The binder covers a largely nonpolar, mostly helical surface formed by the two ends of the target's chain, with an arginine-bearing loop at one edge. The target is a winged helix-turn-helix transcriptional regulator from Enterobacterales.

Target sequence: MLNVLNVLNVLNVLNVLNTAVRFSELQRAVSPMTQKELTCESLLFEQRGRVSRQGYPEVPPRVEYCITALGLTLRSALEPVAEGMRTHAIS

The binder is an 85-residue miniprotein that meets this surface with its first and third helices.

Starting sequence: PPRENLTPAERRKRAMLLGFALKGIRKTREAVYKFPLSAAQKRYYYRELDETERLALENADDSDKLLQVLPKIAAILFEVFDNSQ

Computed backbone of the complex, before any changes:
């Protein structure tokens, strides 16, 4: 059975990545999520093409993360599942 | 809305859960369509989603059973996510 916390964590990361952000900005935005969980989820998402990583040739170099079209599809499907899971918590 | 007996609040909860389950199934079916899966993988996941939808509809009057449908939808979605190339 899938972990409810994992569904909510994934959705949280994808919601923040609606715009291009640096990893440190993502960490602050999802702070209840541990650094270990965020690093693991970000690596899997980039590896699977759901999140893009973009480097900019500034001094010092800047790296940003942003959701891709496939990531948006995942987020869209996860939202109603997460809402259903939260319905239990509301009562 | 009152939290008197089980009936009115429980009916709203069941309707909400069924709605979320059916929407989740529909959105997951869209993900299966859009993700770079083989034809065999798509057939497998469409069949799994059809079964999950059947379970949701058969248990539309039972909020505990509807809650159990949600993890099944999420599991399918994450498998699609993990198995896509």
């Amino acid at each position: 059975m899938l972990n409810v916390l994992n569904v909510l964590n994934v959705l949280n990361v994808l919601n923040v990545l609606n715009t291009a952000v640096r990893f440190s900005e993502l960490q602050r935005a999802v702070s209840p999520m541990t650094q270990k969980e965020l690093t693991c989820e970000s690596l899997l998402f980039e590896q699977r093409g759901r999140v893009s990583r973009q480097g900019y040739p500034e001094v010092p170099p800047r790296v940003e993360y942003c959701i891709t079209a496939l990531g948006l599809t995942l987020r869209s499907a996860l939202e109603p599942v997460a809402e259903g899971m939260r319905t239990h918590a509301i009562s | 809305p009152p939290r008197e007996n089980l009936t009115p609040a429980e009916r709203r909860k069941r309707a909400m859960l069924l709605g979320f389950a059916l929407k989740g199934i529909r959105k997951t079916r869209e993900a299966v369509y859009k993700f770079p899966l083989s034809a065999a993988q798509k057939r497998y996941y469409y069949r799994e989603l059809d079964e999950t939808e059947r379970l949701a509809l058969e248990n539309a009057d039972d909020s505990d059973k509807l809650l159990q449908v949600l993890p099944k939808i999420a599991a399918i979605l994450f498998e699609v996510f993990d198995n896509s190339q």

All structures and binding changes here are computational predictions, not experimental observations. Each variant is made from, and compared with, the baseline, meaning the best design so far. Residues belong to the binder unless identified as the target's.

## Positions 20 and 78

Might F20L+F78L be expected to bind more poorly? No, binding should be similar, and the baseline stays. On helix 1, L20 keeps target P80 and E83 but loses target G84. On helix 3, F78 touches target L2, V7, V10 and L78, while leucine reaches only the first. Neither ring seems essential here.

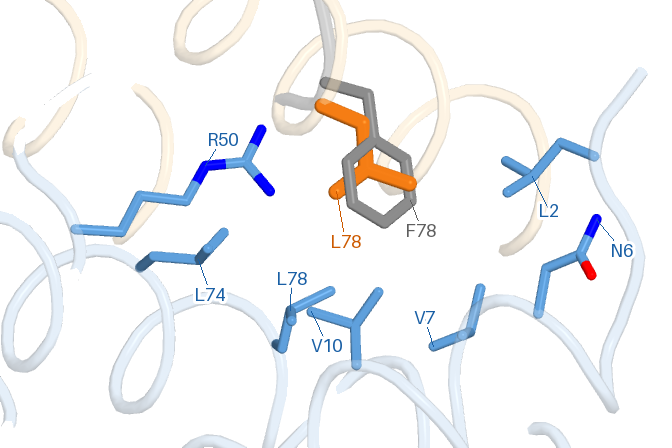
F78L is shown with the old side chain gray, the new one orange, and target residues, including L2, V7, V10 and L78, blue. Throughout, dashed lines are the polar contacts of just the one model drawn; the text goes by what most predictions agree on, which may be fewer bonds.

## Position 63

Does S63A retain less predicted affinity than the baseline? No, it retains about the same and is not kept. Neither side chain makes steady contact from this helix 3 position, so the hydroxyl probably contributes little.

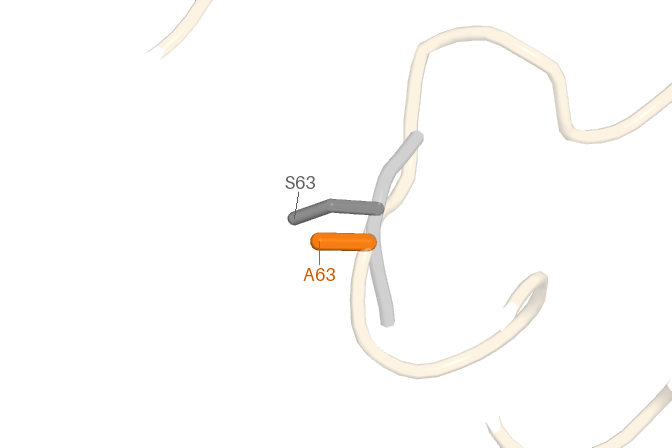
S63A is shown with no target residue close enough to draw.

## Positions 24, 27 and 82

Which way is G24A+K27I+D82E predicted to shift affinity? Downward, so it is dropped. In the baseline, G24 lies close to target A77, P80 and V81, K27 hydrogen-bonds to target S76, and D82 has a backbone hydrogen bond with target R48. The variant cannot be placed reliably on the target, so there are no new contacts to explain the loss.

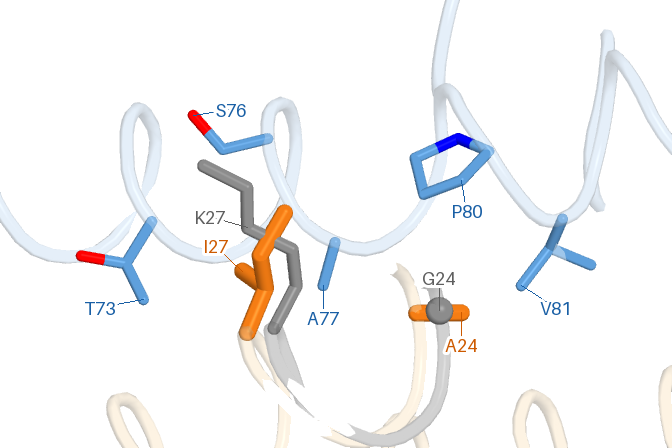
K27I and G24A appear beside target S76, A77, P80 and V81.

## Positions 20 and 24

Is modelled binding diminished in F20Y+G24S? No, it is about level, and the baseline stands. Tyrosine covers target P80, E83 and G84 just as phenylalanine does. One helical turn along, serine rests against target P80, which glycine only grazes, while I73 loses target V81.

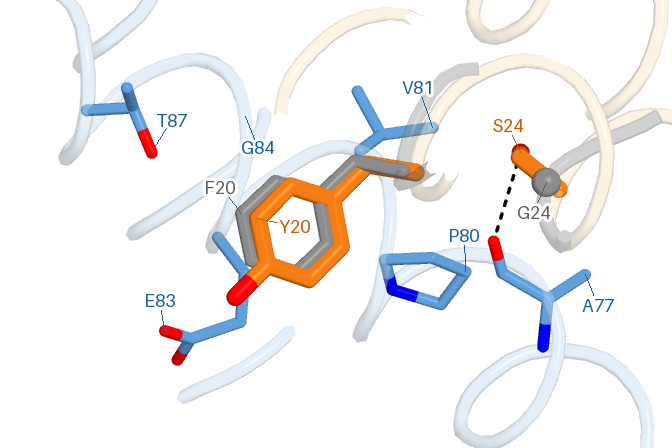
F20Y and G24S are drawn with target P80, V81, E83 and G84.

## Positions 13 and 20

Is K13Q+F20K likely to harm binding? No, it is predicted to be neutral and is set aside. Glutamine only brushes target T87, where K13 packs. K20 keeps all of phenylalanine's partners, perhaps because lysine's hydrocarbon stem can stand in for the ring.

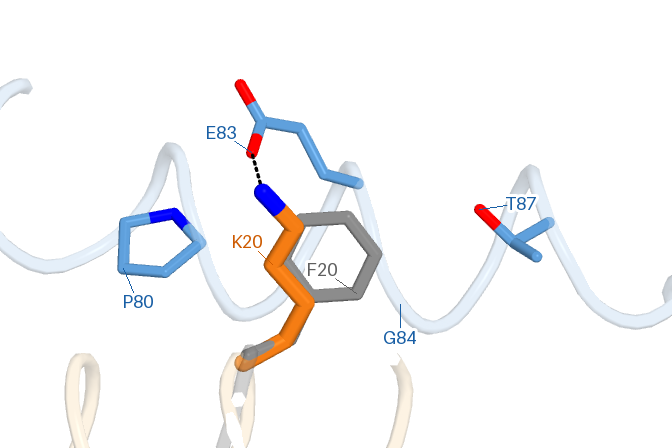
F20K appears with target P80, E83, G84 and T87.

## Position 17

Might L17M be expected to bind more poorly? No, it should bind better, and it becomes the baseline. This helix 1 side chain moves from target G84 and T87 to target T87 and H88. K13 gains hydrogen bonds to the backbone of target H88 and I90, and D64 gains one to target H88, though a few packing contacts elsewhere lapse. Flexible, unbranched methionine may let the target's tail settle against these polar partners.

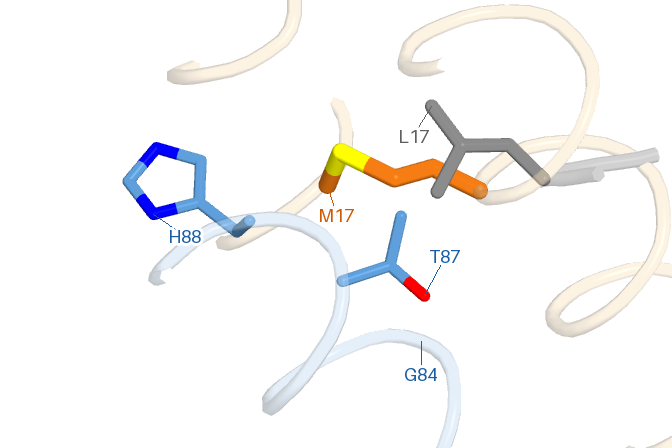
L17M is shown beside target G84, T87 and H88.

## Positions 13, 74 and 78

Does K13R+A74P+F78Y retain less predicted affinity than the baseline? Yes, and it is discarded. R13 keeps the backbone bond to target H88 but not to target I90. Y78 touches only target L74, giving up target L2, V10 and L78. P74 adds target V81, but proline lacks the amide hydrogen a helix uses and may distort helix 3. No single change can be blamed.

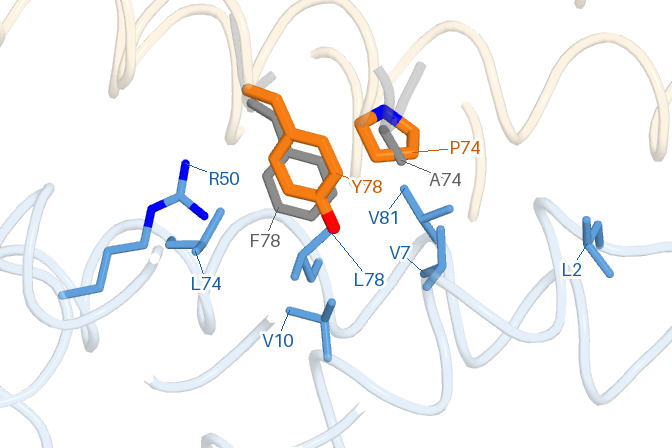
F78Y and A74P appear among target L2, V7, V10, L74, L78 and V81.

## Positions 73, 78 and 85

In which direction should I73Q+F78Y+Q85T move affinity? The prediction is downward, so the baseline stays. Polar glutamine loosens isoleucine's contact with target V81, and T85, at the binder's tip, loses target L70. Y78 keeps phenylalanine's partners but brings a hydroxyl among them. Added polarity on a greasy surface is a plausible cost, though the changes are not separated.

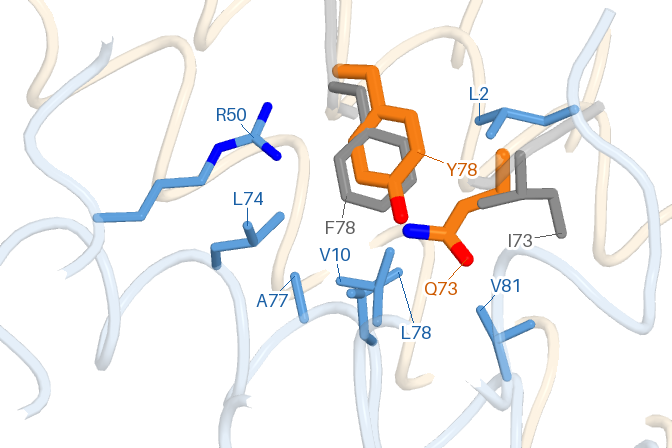
F78Y and I73Q are drawn with target L2, V10, L74, A77, L78 and V81.

## Positions 17 and 82

Is computed binding diminished in M17F+D82E? Yes, and neither change is kept. F17 trades target T87 for target G84, and K13 loses its backbone bonds to the target's tail. On helix 3, D82 forms salt bridges with target R48 and R50 in this baseline, whereas the longer glutamate makes neither despite its equal charge. Either disruption could account for the drop.

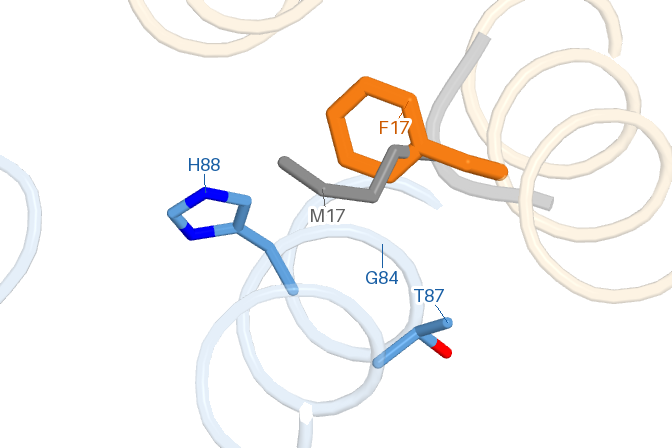
M17F appears beside target G84, T87 and H88.

## Position 74

Is A74I likely to harm binding? Yes, it is predicted to, and alanine stays. Alanine touches target V7, and isoleucine adds target L2 and V81. However, L67 loses target V4, P71 loses target N3, and K13 loses its bond to target I90. Extra bulk in the middle of the interface may push other contacts apart.

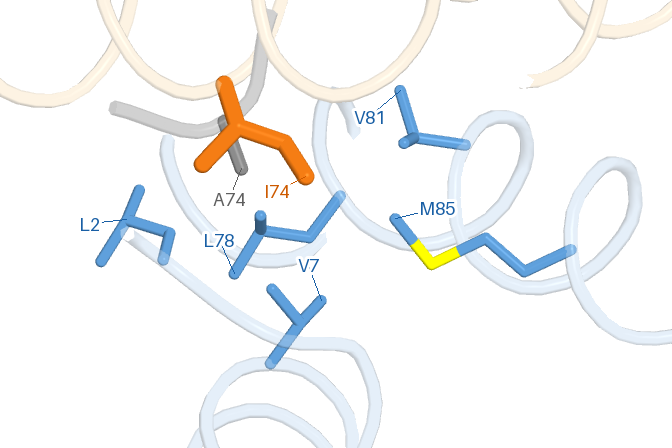
A74I is shown among target L2, V7, L78, V81 and M85.

## Positions 16 and 27

Might M16L+K27W be expected to bind more poorly? No, binding should be similar, and the baseline holds. Leucine takes over methionine's contact with target T87. K27 lies against target A77 and P80, while tryptophan merely skims the proline, so its large ring finds little use.

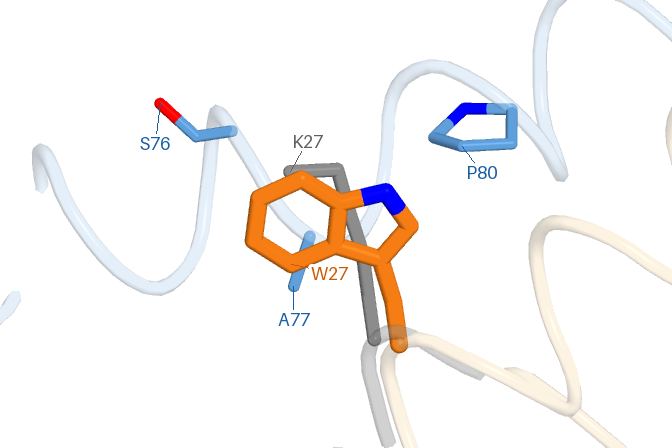
K27W appears with target S76, A77 and P80.

## Position 78

Does F78I retain less predicted affinity? No, about the same, and it is not adopted. Isoleucine gives up the ring's packing against target L2, V10, L74 and L78 for glancing contacts, while A75 picks up target L2. The ring seems to matter less than its many neighbours suggest.

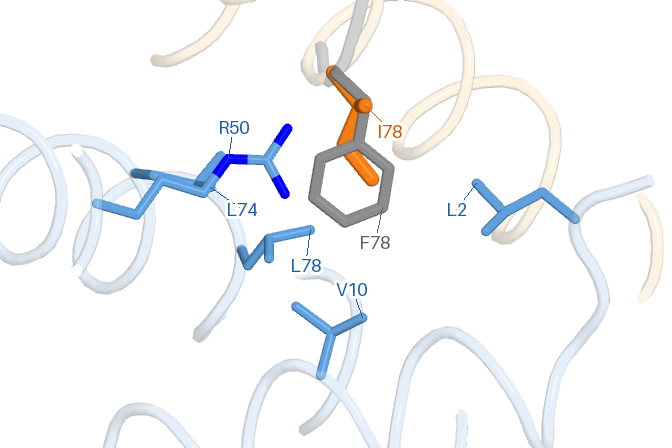
F78I is drawn with target L2, V10, R50, L74 and L78.

## Position 63 again

Which way does S63A shift predicted affinity with M17 in place? Neither way, so serine stays. Both side chains only graze target H88, which probably leaves little to gain or lose.

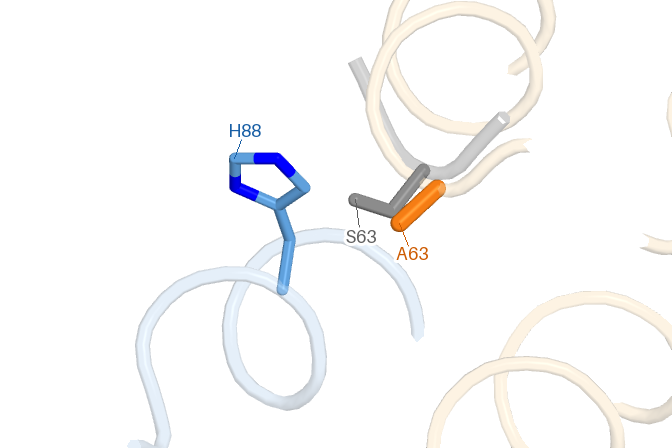
S63A is shown near target H88.

## Position 20

Is modelled binding diminished in F20E? No, it is about the same, and the baseline is unchanged. Glutamate keeps the ring's contacts with target P80, E83 and G84. This design apparently tolerates a negative charge even beside the target's own glutamate.

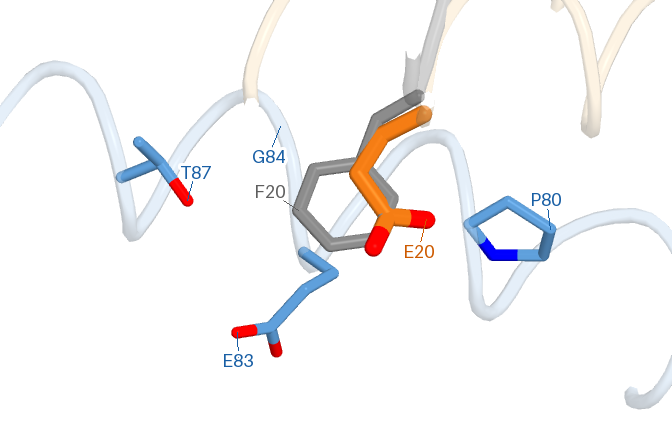
F20E appears beside target P80, E83, G84 and T87.

## Positions 35, 63 and 81

Is F35L+S63A+F81A likely to harm binding? No, it is predicted to help, and all three changes are carried forward. In the loop after helix 1, L35 sits against target L70, which phenylalanine hardly reaches. A81 keeps target L70 and L74 but releases target T73, which now hydrogen-bonds to K34. Removing two bulky rings may let this edge fit more closely. S63A, neutral alone, seems a less likely cause, but neither ring replacement is tested by itself.

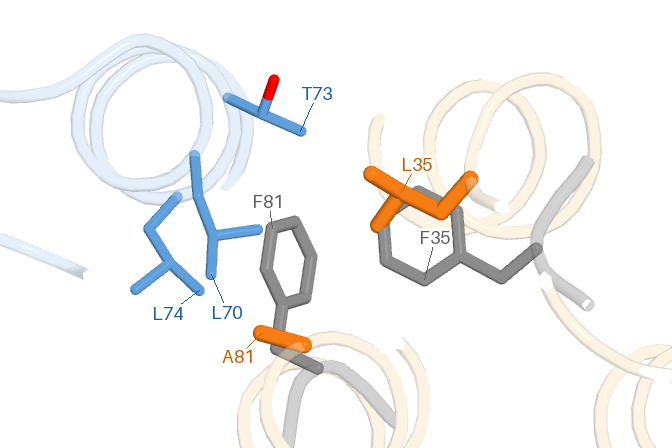
F81A and F35L are drawn with target L70, T73 and L74.

## Position 20 again

Might F20E be expected to bind more poorly on this baseline? Yes, far poorer binding is expected, and F20 stays. Glutamate keeps only target P80, K13 loses its backbone bonds to target H88 and I90, and M17 loses target T87. Binder L70 gains target V7, L8 and L78, suggesting that the binder shifts. The contacts do not reveal why this happens only now, but a change tolerated in one design can be costly in a close relative.

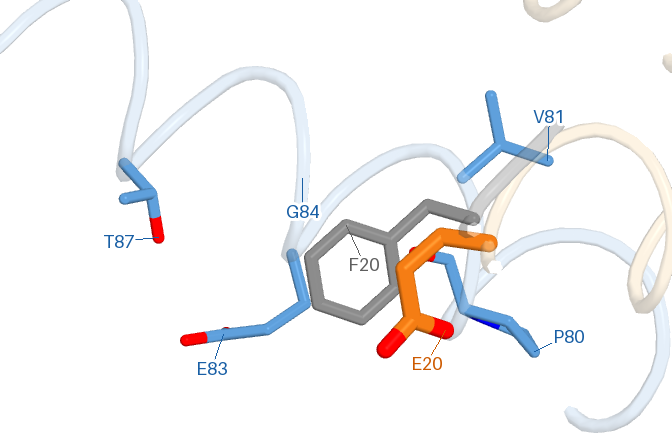
F20E is shown with target P80, V81, E83, G84 and T87.

## Positions 13, 34 and 67

Does K13R+K34Y+L67N retain less predicted affinity? No, it retains about as much and is left behind. R13 bonds to the backbone of target H88 but not target I90, and Y34 loses lysine's hold on target T73. N67 exchanges packing against target V4 and M85 for a hydrogen bond to target H88, which may offset some of the losses.

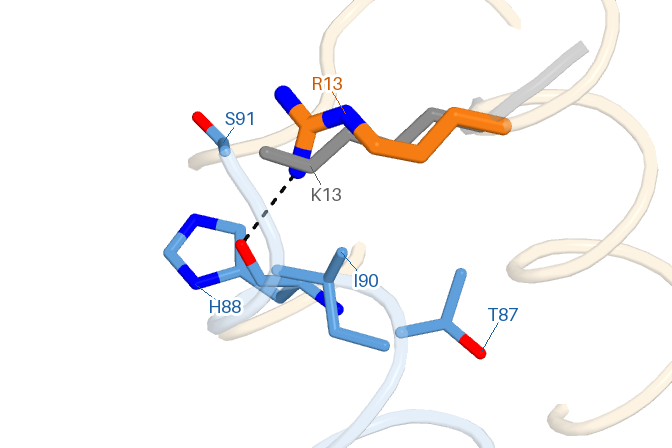
K13R appears beside target T87, H88, I90 and S91.

## Positions 23 and 71

Which way should K23N+P71L move affinity? The prediction is upward, and both changes are kept. N23 touches target P80 as lysine does. P71 contacts only target M85, while leucine also reaches target N3 and V4, bridging the two ends of the target's chain. Leucine also suits a helix better than proline, so P71L is the likelier contributor, although it is not isolated.

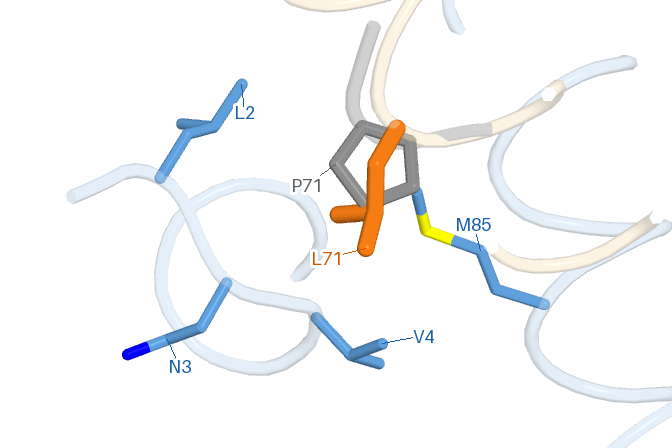
P71L is drawn with target L2, N3, V4 and M85.

## What the target favors

The best design overall carries L17M+K23N+F35L+S63A+P71L+F81A and is predicted to bind far better than the start.

Final sequence: PPRENLTPAERRKRAMMLGFALNGIRKTREAVYKLPLSAAQKRYYYRELDETERLALENADDADKLLQVLLKIAAILFEVADNSQ

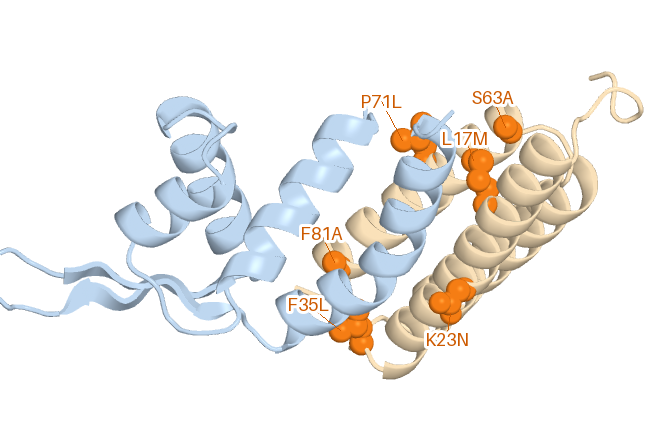
The final complex shows the target in pale blue and the binder in pale orange, with side chains that differ from the start as orange spheres.

The predictions favor a nonpolar face on helix 3, where L67, L70, L71, I73, A74, L77 and F78 cover the target's valines, leucines and M85. Position 74 does best small, and leucine appears to suit position 71. Position 78 accepts leucine or isoleucine, while both variants with tyrosine there fare worse, each alongside other changes.

At the target's tail, the predictions favor methionine at 17, with K13 and D64 supplying hydrogen bonds. At the opposite edge, they favor the smaller pair L35 and A81, with D82 kept for target R48 and R50.

They argue against bulk at 74 and, less certainly, against proline there, a polar residue at 73, a ring at 17 or glutamate at 82. Phenylalanine is the safer choice at 20: earlier designs accept varied replacements, but glutamate is very costly once positions 35, 63 and 81 have changed.